# A nanobody against a cyclophilin-like domain from Chitinophaga

A protein surface that mixes hydrocarbon with polar groups poses a problem of balance. Covering nonpolar side chains releases ordered water, but any charge or backbone carbonyl buried along with them loses its own water and needs a new partner. The site considered here, on a cyclophilin-like domain-containing protein from Chitinophaga, is such a mixture, and the binder is a nanobody of 112 residues. All structures in this account are modeled, so every effect on binding is a prediction and not a measurement.

Target sequence: MSTVTIIAGIPCKPFDRQKAESGAPVISRNALRLVDFYFFNTHDDQPLYGQLQGDYCPRRYTETGKYFTDGSDSEYDLFIMPTTTTMYCSVYLEDGRFITGNTLYETREQAESDLVDGSWVGEVKFNI

Starting nanobody: EVQLVESGGGLVQAGGSLRLSCVASGISGLKEFQAWYRQPPGNERDWVATILNENLYYADSVKGRFTVSRDNAKNTLYLQMNSLEPEDTATYYCWDLDNGIWGQGTLVTVSS

Backbone model:
Amino acid sequence: MSTVTIIAGIPCKPFDRQKAESGAPVISRNALRLVDFYFFNTHDDQPLYGQLQGDYCPRRYTETGKYFTDGSDSEYDLFIMPTTTTMYCSVYLEDGRFITGNTLYETREQAESDLVDGSWVGEVKFNI
Amino acid sequence: EVQLVESGGGLVQAGGSLRLSCVASGISGLKEFQAWYRQPPGNERDWVATILNENLYYADSVKGRFTVSRDNAKNTLYLQMNSLEPEDTATYYCWDLDNGIWGQGTLVTVSS
């Protein structure tokens, strides 16, 4: 089920309405960013109105982000890009090794409040 | 408004190195998503490398030889090309997805 489509080297997942509505970045097969979209509650087989970067007006898509209703691939088909989340922790150097604190913070400022002498804030990145 | 200008191309012997730069002018700058493409003489434009935030992606033909990077303070995208081969001969373009623009290109010629 979780297939991957490579777009400009990026491993993208099939379009998912819930992820897109939660802020996940969306890209077309021809590598254009989806800059705005809206789902209409209709009995239409193309309820998704999406505007790609550079478009003057929105395009219509199936609920699964396909441009064509017959399942054919289009350069305009939509995909979910990987999301990178940055979290922060304290870090210090001991005997040539980096040691991290046990707590991951959502902001750099929060991690700064956890610093001790000789430590600094490190970043931890997660693909989700 | 926003323009991309590539530089650093030229003639180099096989096995050599070049560093390409792509400078963005304009107020928006480079943000999240940039890529390098190349167009060999008489061929289609091919994807080479992508930087998406801190994630780096490379075409199989350049992995281990090319490195993409970005200096946001200088609004500059870089492509370090090592161990160049004649097959790397192409016009190299930078692409800024955030603004939807291409640069004018810089020619790289690798002689045997």

Residues are numbered sequentially along each chain, without an antibody numbering scheme. At the start, the binder's Phe33 in CDR1, Trp47 in the framework, and Thr50, Leu52 and Tyr57 in CDR2 gather around the target's Ala8 to Pro11, while CDR3 lies by the target's Leu32, Arg33 and Gln53. Every substitution is in the binder, and each variant is compared with the baseline, the best design up to that point.

## The charges around the target's Arg33

Binding after Asp98Tyr is predicted to be weaker. In the starting design, this CDR3 aspartate forms a salt bridge with the target's Arg33, and its backbone hydrogen-bonds to the target's Gln53. Tyrosine removes the charge, and the variant cannot be placed reliably on the target. The ion pair may help to position the starting binder.

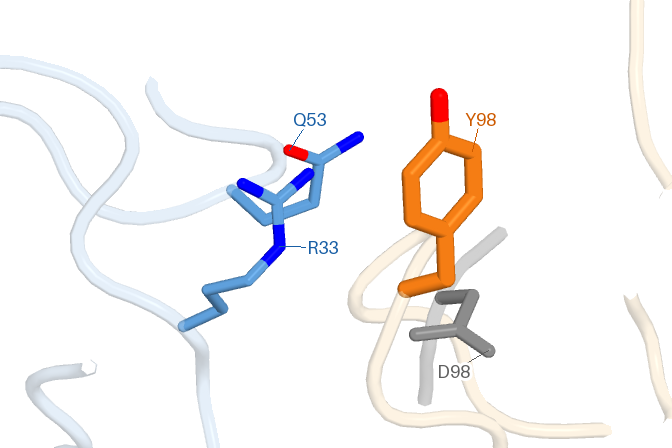
Asp98Tyr beside the target's Arg33 and Gln53, with the old side chain gray, the new one orange and target residues blue. The close-ups each come from a single predicted structure, whose polar contacts are dashed; the text goes by what most predictions agree on, which may be fewer bonds.

With Glu32Pro introduced, the predicted affinity falls. The binder's Glu32, in CDR1, also pairs with the target's Arg33. Proline has no charge and restricts the backbone, and again no dependable model of the complex emerges, so the two effects cannot be separated. The starting design remains the baseline.

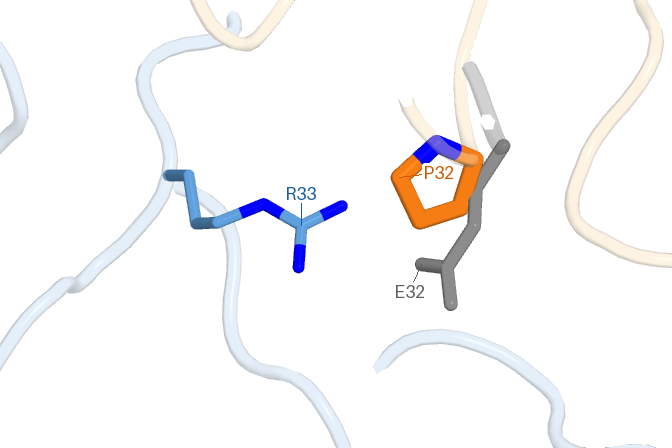
Glu32Pro with the target's Arg33.

## The patch at the target's Ile10, Met81 and Pro82

For Leu52Tyr, the computed affinity is improved. Leucine at this CDR2 position meets only the target's Ile10. Tyrosine keeps that contact, extends to the target's Met81 and Pro82, and hydrogen-bonds to the Pro82 backbone. A ring tipped with a hydroxyl seems well suited to a nonpolar patch with a carbonyl at its edge. Elsewhere, the binder's Phe33 gains the target's Ala8, and its Trp95 the target's Leu32. This variant becomes the baseline.

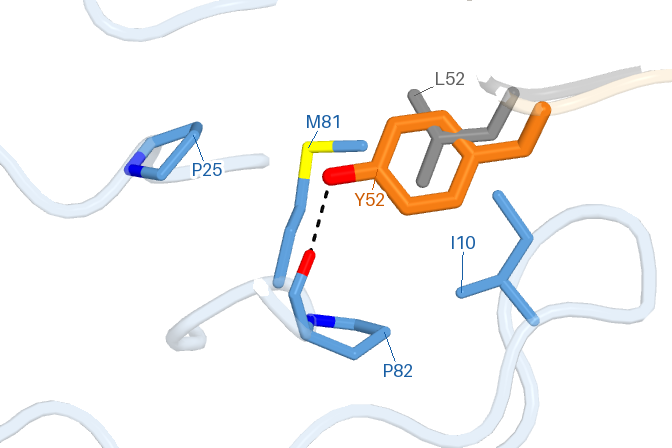
Leu52Tyr among the target's Ile10, Pro25, Met81 and Pro82.

When it comes to Tyr52Phe + Leu97Thr, predicted binding gets worse. Phenylalanine still covers the target's Ile10 and Met81 but loses both the contact and the hydrogen bond with Pro82. In CDR3, the smaller threonine keeps the target's Arg33 and gives up Leu32. A new hydrogen bond from the binder's Asn55 to the target's Asn127 does not compensate, and either substitution could be responsible for the decline.

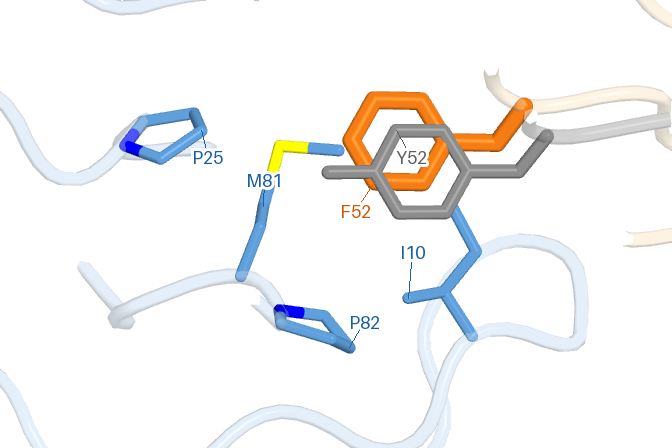
Tyr52Phe, one of the paired substitutions, with the target's Ile10, Pro25, Met81 and Pro82.

Binding after Tyr52Phe alone is predicted to be far weaker. The model gives no trustworthy placement from which to read new contacts. Since only the hydroxyl has been removed, its bond to the target's Pro82 backbone is probably important. Why this variant suffers more than the preceding pair is unexplained.

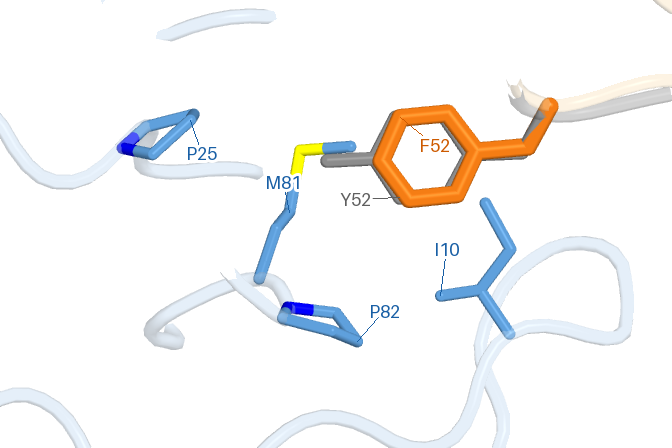
Tyr52Phe near the target's Ile10, Pro25, Met81 and Pro82.

With Phe33Trp + Tyr57Thr introduced, the modeled affinity drops. The binder's Phe33 lies against the target's Ala8, Ile10, Ile27 and Met81; the bulkier tryptophan reaches Pro82 but leaves Ala8 and Ile27. The binder's Tyr57 covers the target's Gly9, Ile10 and Pro11, whereas threonine only grazes Gly9. The binder's Tyr52 also loses the target's Met81, and CDR3 leaves Leu32 while gaining backbone hydrogen bonds to Arg33. Poorer nonpolar coverage is a plausible cause, though it cannot be assigned to one substitution.

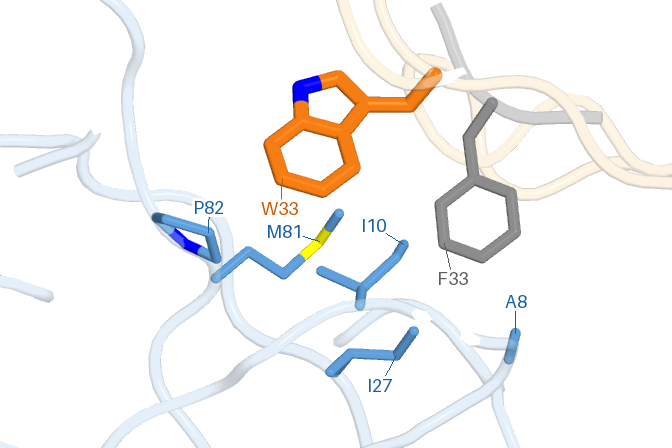
Phe33Trp with the target's Ala8, Ile10, Ile27, Met81 and Pro82.

The predicted affinity for Phe33Gln is compromised. Where the ring fitted among nonpolar side chains, the flexible, polar glutamine makes only glancing contact with the target's Arg33 and Met81. The binder's Leu97 also loses the target's Leu32, although its Asn55 gains a hydrogen bond to the target's Asn127. An amide appears to be a poor replacement for a hydrophobic ring here.

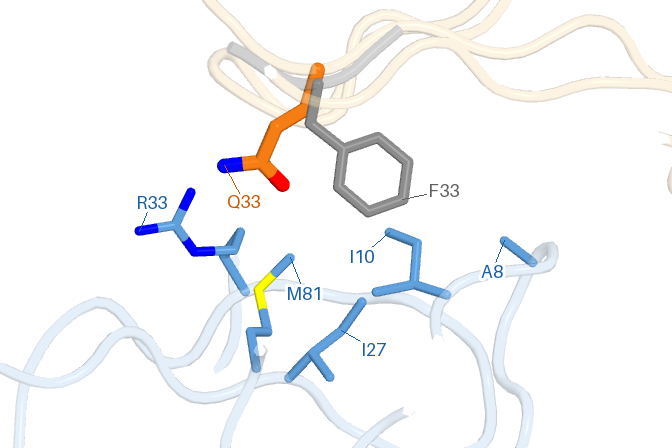
Phe33Gln with the target's Ala8, Ile10, Ile27, Arg33 and Met81.

As for Asn55Asp, predicted binding stays about where it was. This CDR2 asparagine only brushes the target's Asn127, and aspartate likewise only brushes the target's Thr84. A side chain so loosely engaged probably stays in water, where a new charge costs little. The baseline still differs from the start by Leu52Tyr alone.

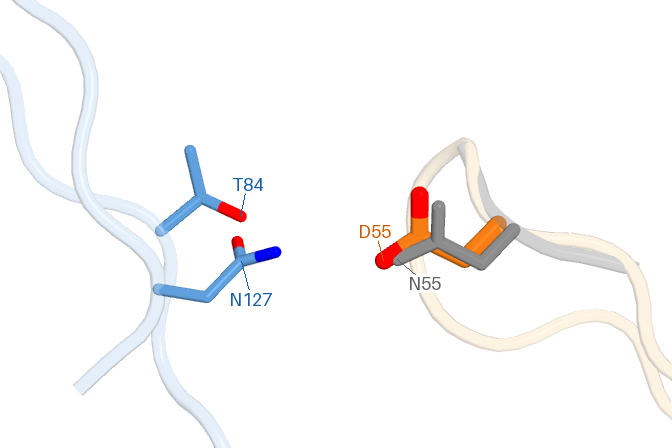
Asn55Asp near the target's Thr84 and Asn127.

## CDR3 and CDR2 across the site

Binding after Leu97Trp is predicted to be stronger. Leucine at this CDR3 position touches the target's Leu32 and Arg33. Tryptophan retains these, spreads onto the target's Ile27 and Met81, and hydrogen-bonds to the backbone of its Ala31. The likely advantage resembles that of the binder's Tyr52: a broad ring covers nonpolar surface while its donor group, here the indole NH, satisfies a carbonyl. The substitution is carried forward.

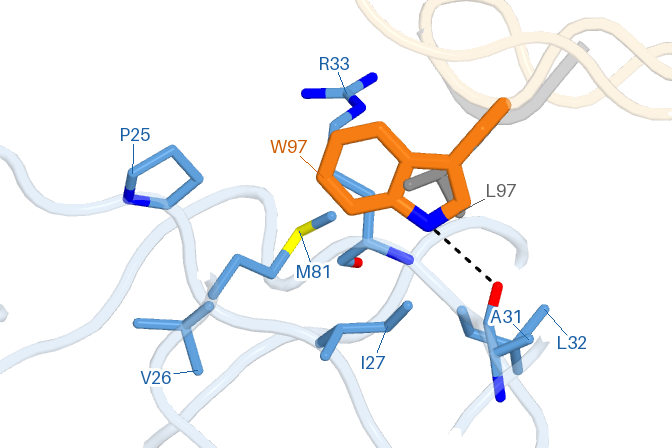
Leu97Trp with the target's Pro25, Val26, Ile27, Ala31, Leu32, Arg33 and Met81.

With Tyr52Lys + Asn99Tyr introduced, the computed affinity declines. Lysine keeps only the target's Ile10, abandoning Met81 and Pro82, while position 99 in CDR3 trades a faint contact with the target's Gln53 for one with Arg33. The whole binder shifts: its Tyr37 and Trp95 make new contacts, but its Phe33, Trp47 and Thr50 each give up an interaction. Losing the ring at position 52 is a reasonable suspect, although this pair does not isolate it.

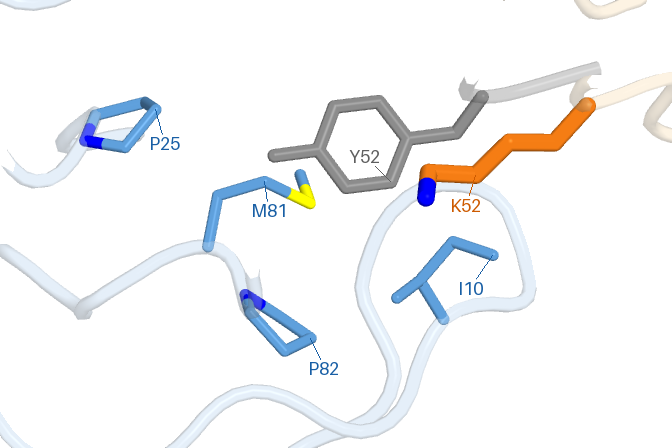
Tyr52Lys with the target's Ile10, Pro25, Met81 and Pro82.

For Thr50Ser, the predicted affinity is essentially unaltered. Both residues hydrogen-bond from CDR2 to the backbone of the target's Ala8. Serine lacks the methyl group and no longer touches the target's Ile10, and the binder's Phe33 slips off the target's Ile27. The hydroxyl seems to matter more than the methyl. The baseline keeps threonine.

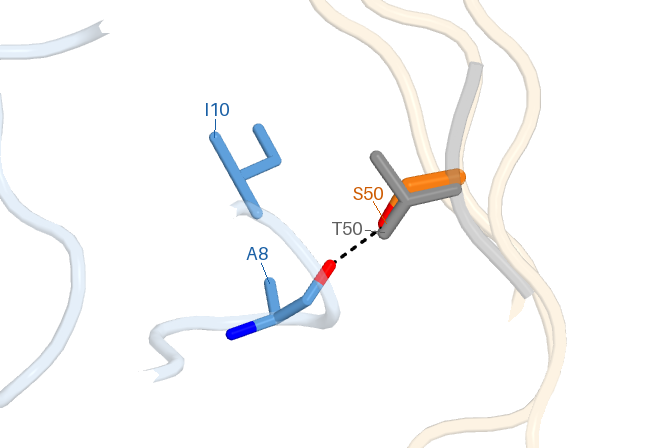
Thr50Ser beside the target's Ala8 and Ile10.

When it comes to Asp98Thr + Gly100Pro, modeled binding gets worse. In this baseline the binder's Asp98 holds the target's Arg33 through a backbone hydrogen bond, which threonine preserves. Glycine hardly reaches the target's Gln53, whereas proline rests against Arg33, Val35 and Gln53. However, the binder's Trp97 loses the target's Leu32 and its hydrogen bond to Ala31. A stiffer CDR3 may seat the indole less well, but neither substitution is tested alone.

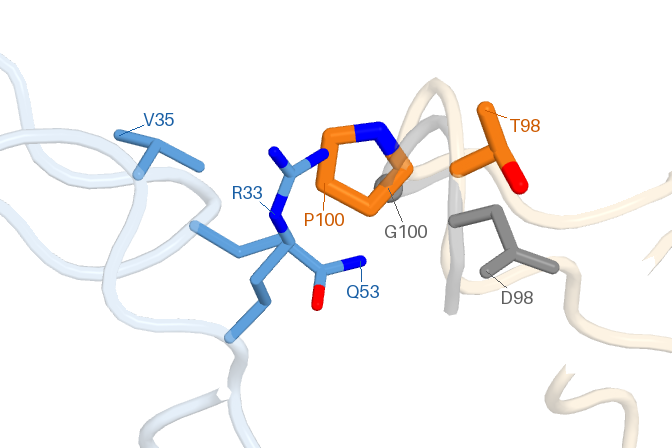
Asp98Thr + Gly100Pro with the target's Arg33, Val35 and Gln53, the old binder superimposed on the new pose.

Binding after Glu54Asp is predicted to be about the same. The CDR2 glutamate forms a salt bridge with the target's Lys125, which the shorter aspartate scarcely reaches. Meanwhile, the binder's Trp97 picks up the target's Pro25. The ion pair may be worth little, as is common where water competes for both charges. The substitution is not retained.

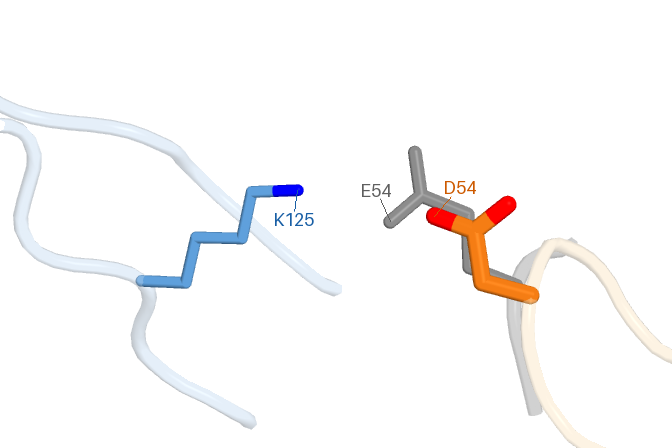
Glu54Asp opposite the target's Lys125.

With Tyr52Leu introduced, the expected affinity falls. Restoring the original leucine leaves contacts with the target's Ile10 and Met81, but Pro82 and its backbone hydrogen bond are out of reach. Hydrophobic character alone appears insufficient, even with tryptophan now at binder position 97.

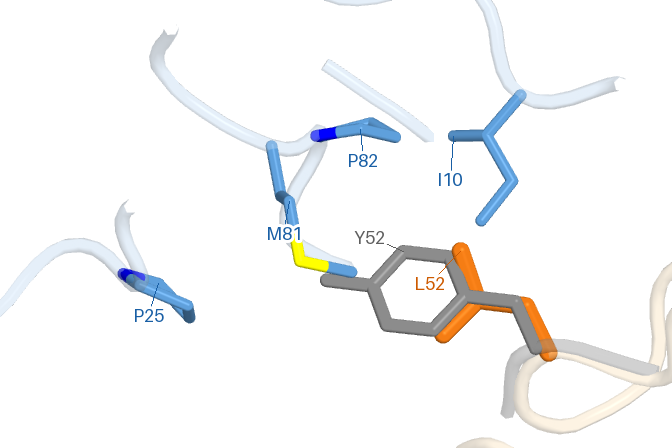
Tyr52Leu with the target's Ile10, Pro25, Met81 and Pro82.

The predicted affinity for Tyr52Asn is severely compromised. Asparagine can donate a hydrogen bond, but it is short and touches only the target's Ile10, leaving Met81 and Pro82. Taken together, the variants at this position suggest that it needs both a nonpolar body and a donor long enough to reach the Pro82 backbone. Tyrosine stays.

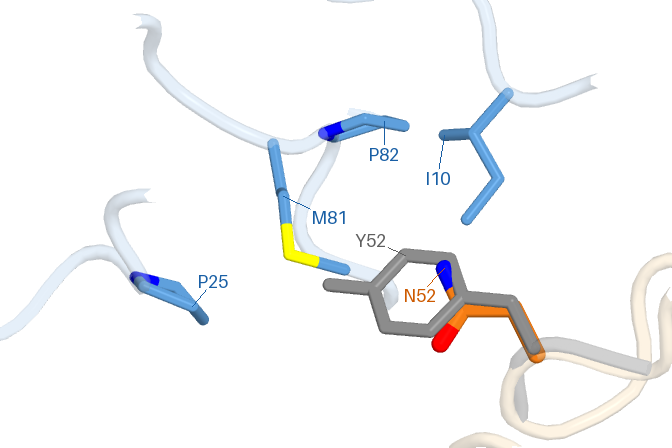
Tyr52Asn with the target's Ile10, Pro25, Met81 and Pro82.

## Hydrogen bonds at the target's Ala8, Arg33 and Gln53

As for Thr50Ser + Asp98Tyr, predicted binding gets better. Serine again keeps the hydrogen bond to the target's Ala8 and drops Ile10. Tyrosine preserves the aspartate's backbone bond to the target's Arg33, adds one to Gln53, and lies against Arg33, a common arrangement for an aromatic ring and an arginine. The binder's Trp97 exchanges the target's Leu32 for Pro25, and its Phe33 leaves the target's Ile27. Both substitutions enter the baseline.

Because Thr50Ser alone is neutral on the same baseline, the gain probably comes from the tyrosine, though cooperation is possible. Yet Asp98Tyr is unfavorable in the starting design. There the aspartate makes a salt bridge; here it does not, and the binder's Tyr52 and Trp97 may hold the complex well enough for a ring to become useful.

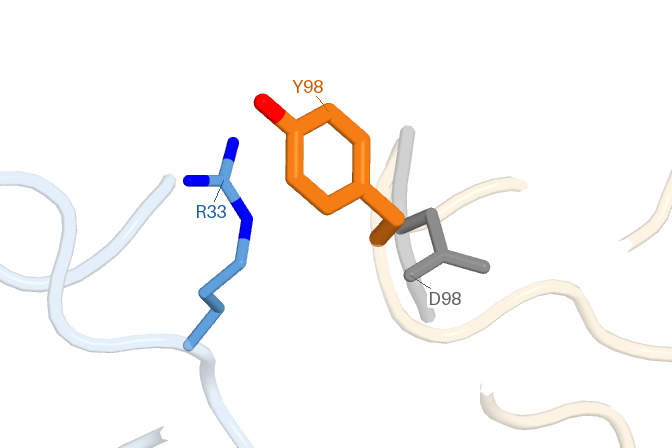
Asp98Tyr, one of the paired substitutions, beside the target's Arg33.

Binding after Trp97Asp + Tyr98Glu is predicted to be far weaker. Aspartate forms a salt bridge with the target's Arg33, as does the binder's Glu32 once more. But the tryptophan's contacts with the target's Pro25, Ile27 and Met81 vanish, along with its bond to Ala31. Glutamate lacks the tyrosine's hold on Arg33 and only skims Gln53, and the binder's Trp95 leaves the target's Ala31. Charge pairing apparently cannot make up for losing both rings.

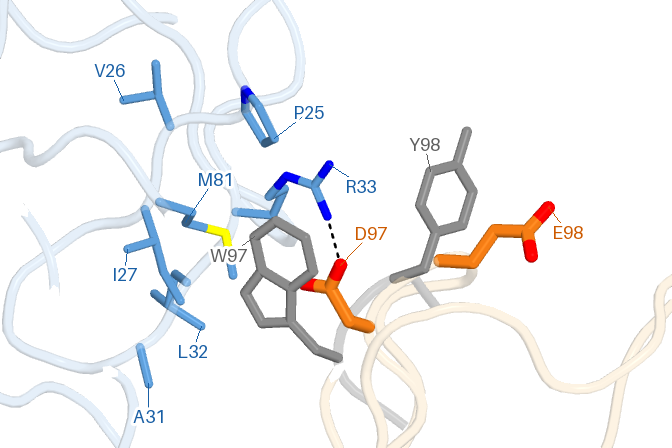
Trp97Asp + Tyr98Glu with the target's Pro25, Val26, Ile27, Ala31, Leu32, Arg33 and Met81.

With Asn99Gln introduced, the computed affinity holds roughly steady. This CDR3 residue now hydrogen-bonds to the target's Gln53 through its own backbone, and the longer glutamine does the same. The baseline is unchanged.

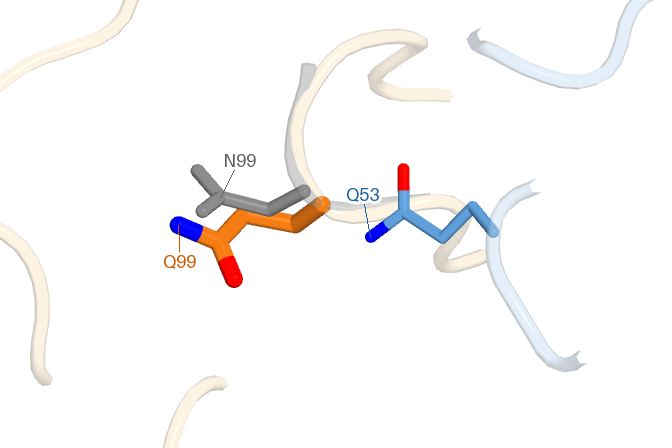
Asn99Gln beside the target's Gln53.

For Asn99Arg, the predicted affinity is likewise essentially unaltered. The backbone bond to the target's Gln53 survives a larger, positively charged side chain, suggesting that the side chain contributes little to recognition. Asparagine is kept.

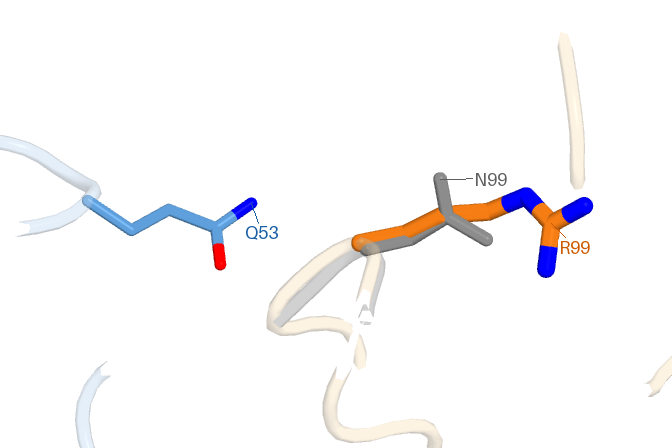
Asn99Arg beside the target's Gln53.

## The assembled interface

The best design overall carries Thr50Ser + Leu52Tyr + Leu97Trp + Asp98Tyr. It is predicted to bind far better than the starting nanobody, and its modeled interface is of moderate confidence.

Final nanobody: EVQLVESGGGLVQAGGSLRLSCVASGISGLKEFQAWYRQPPGNERDWVASIYNENLYYADSVKGRFTVSRDNAKNTLYLQMNSLEPEDTATYYCWDWYNGIWGQGTLVTVSS

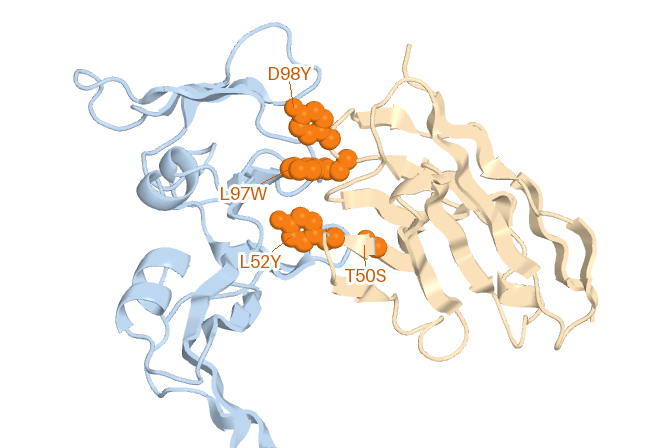
The whole final complex, with the target pale blue, the binder pale orange and side chains that differ from the start as orange spheres.

The predictions favor aromatic side chains that cover this target's nonpolar surface and also hydrogen-bond to its backbone. Binder position 52 does best with tyrosine, spanning the target's Ile10, Met81 and Pro82. Position 97 does best with tryptophan, lying over the target's Pro25, Ile27, Arg33 and Met81 and bonding to Ala31. With these in place, and alongside serine at 50, tyrosine is favored at position 98 against the target's Arg33.

In support, the models favor keeping phenylalanine at binder position 33. The binder's Trp47 and Tyr57, and a small hydroxyl-bearing residue at 50, complete the cover of the target's Ala8 to Pro11, although Trp47 is never varied and Tyr57 only in a pair. Binder positions 54 and 55 tolerate conservative changes, and 99 accepts glutamine or arginine.

The predictions argue against removing the hydroxyl or the ring at binder position 52, putting glutamine at 33, and exchanging the rings at 97 and 98 for acids. They also counsel caution with proline at 32 or 100, and with removing the acids that face the target's Arg33 before other contacts are there to hold the binder in place.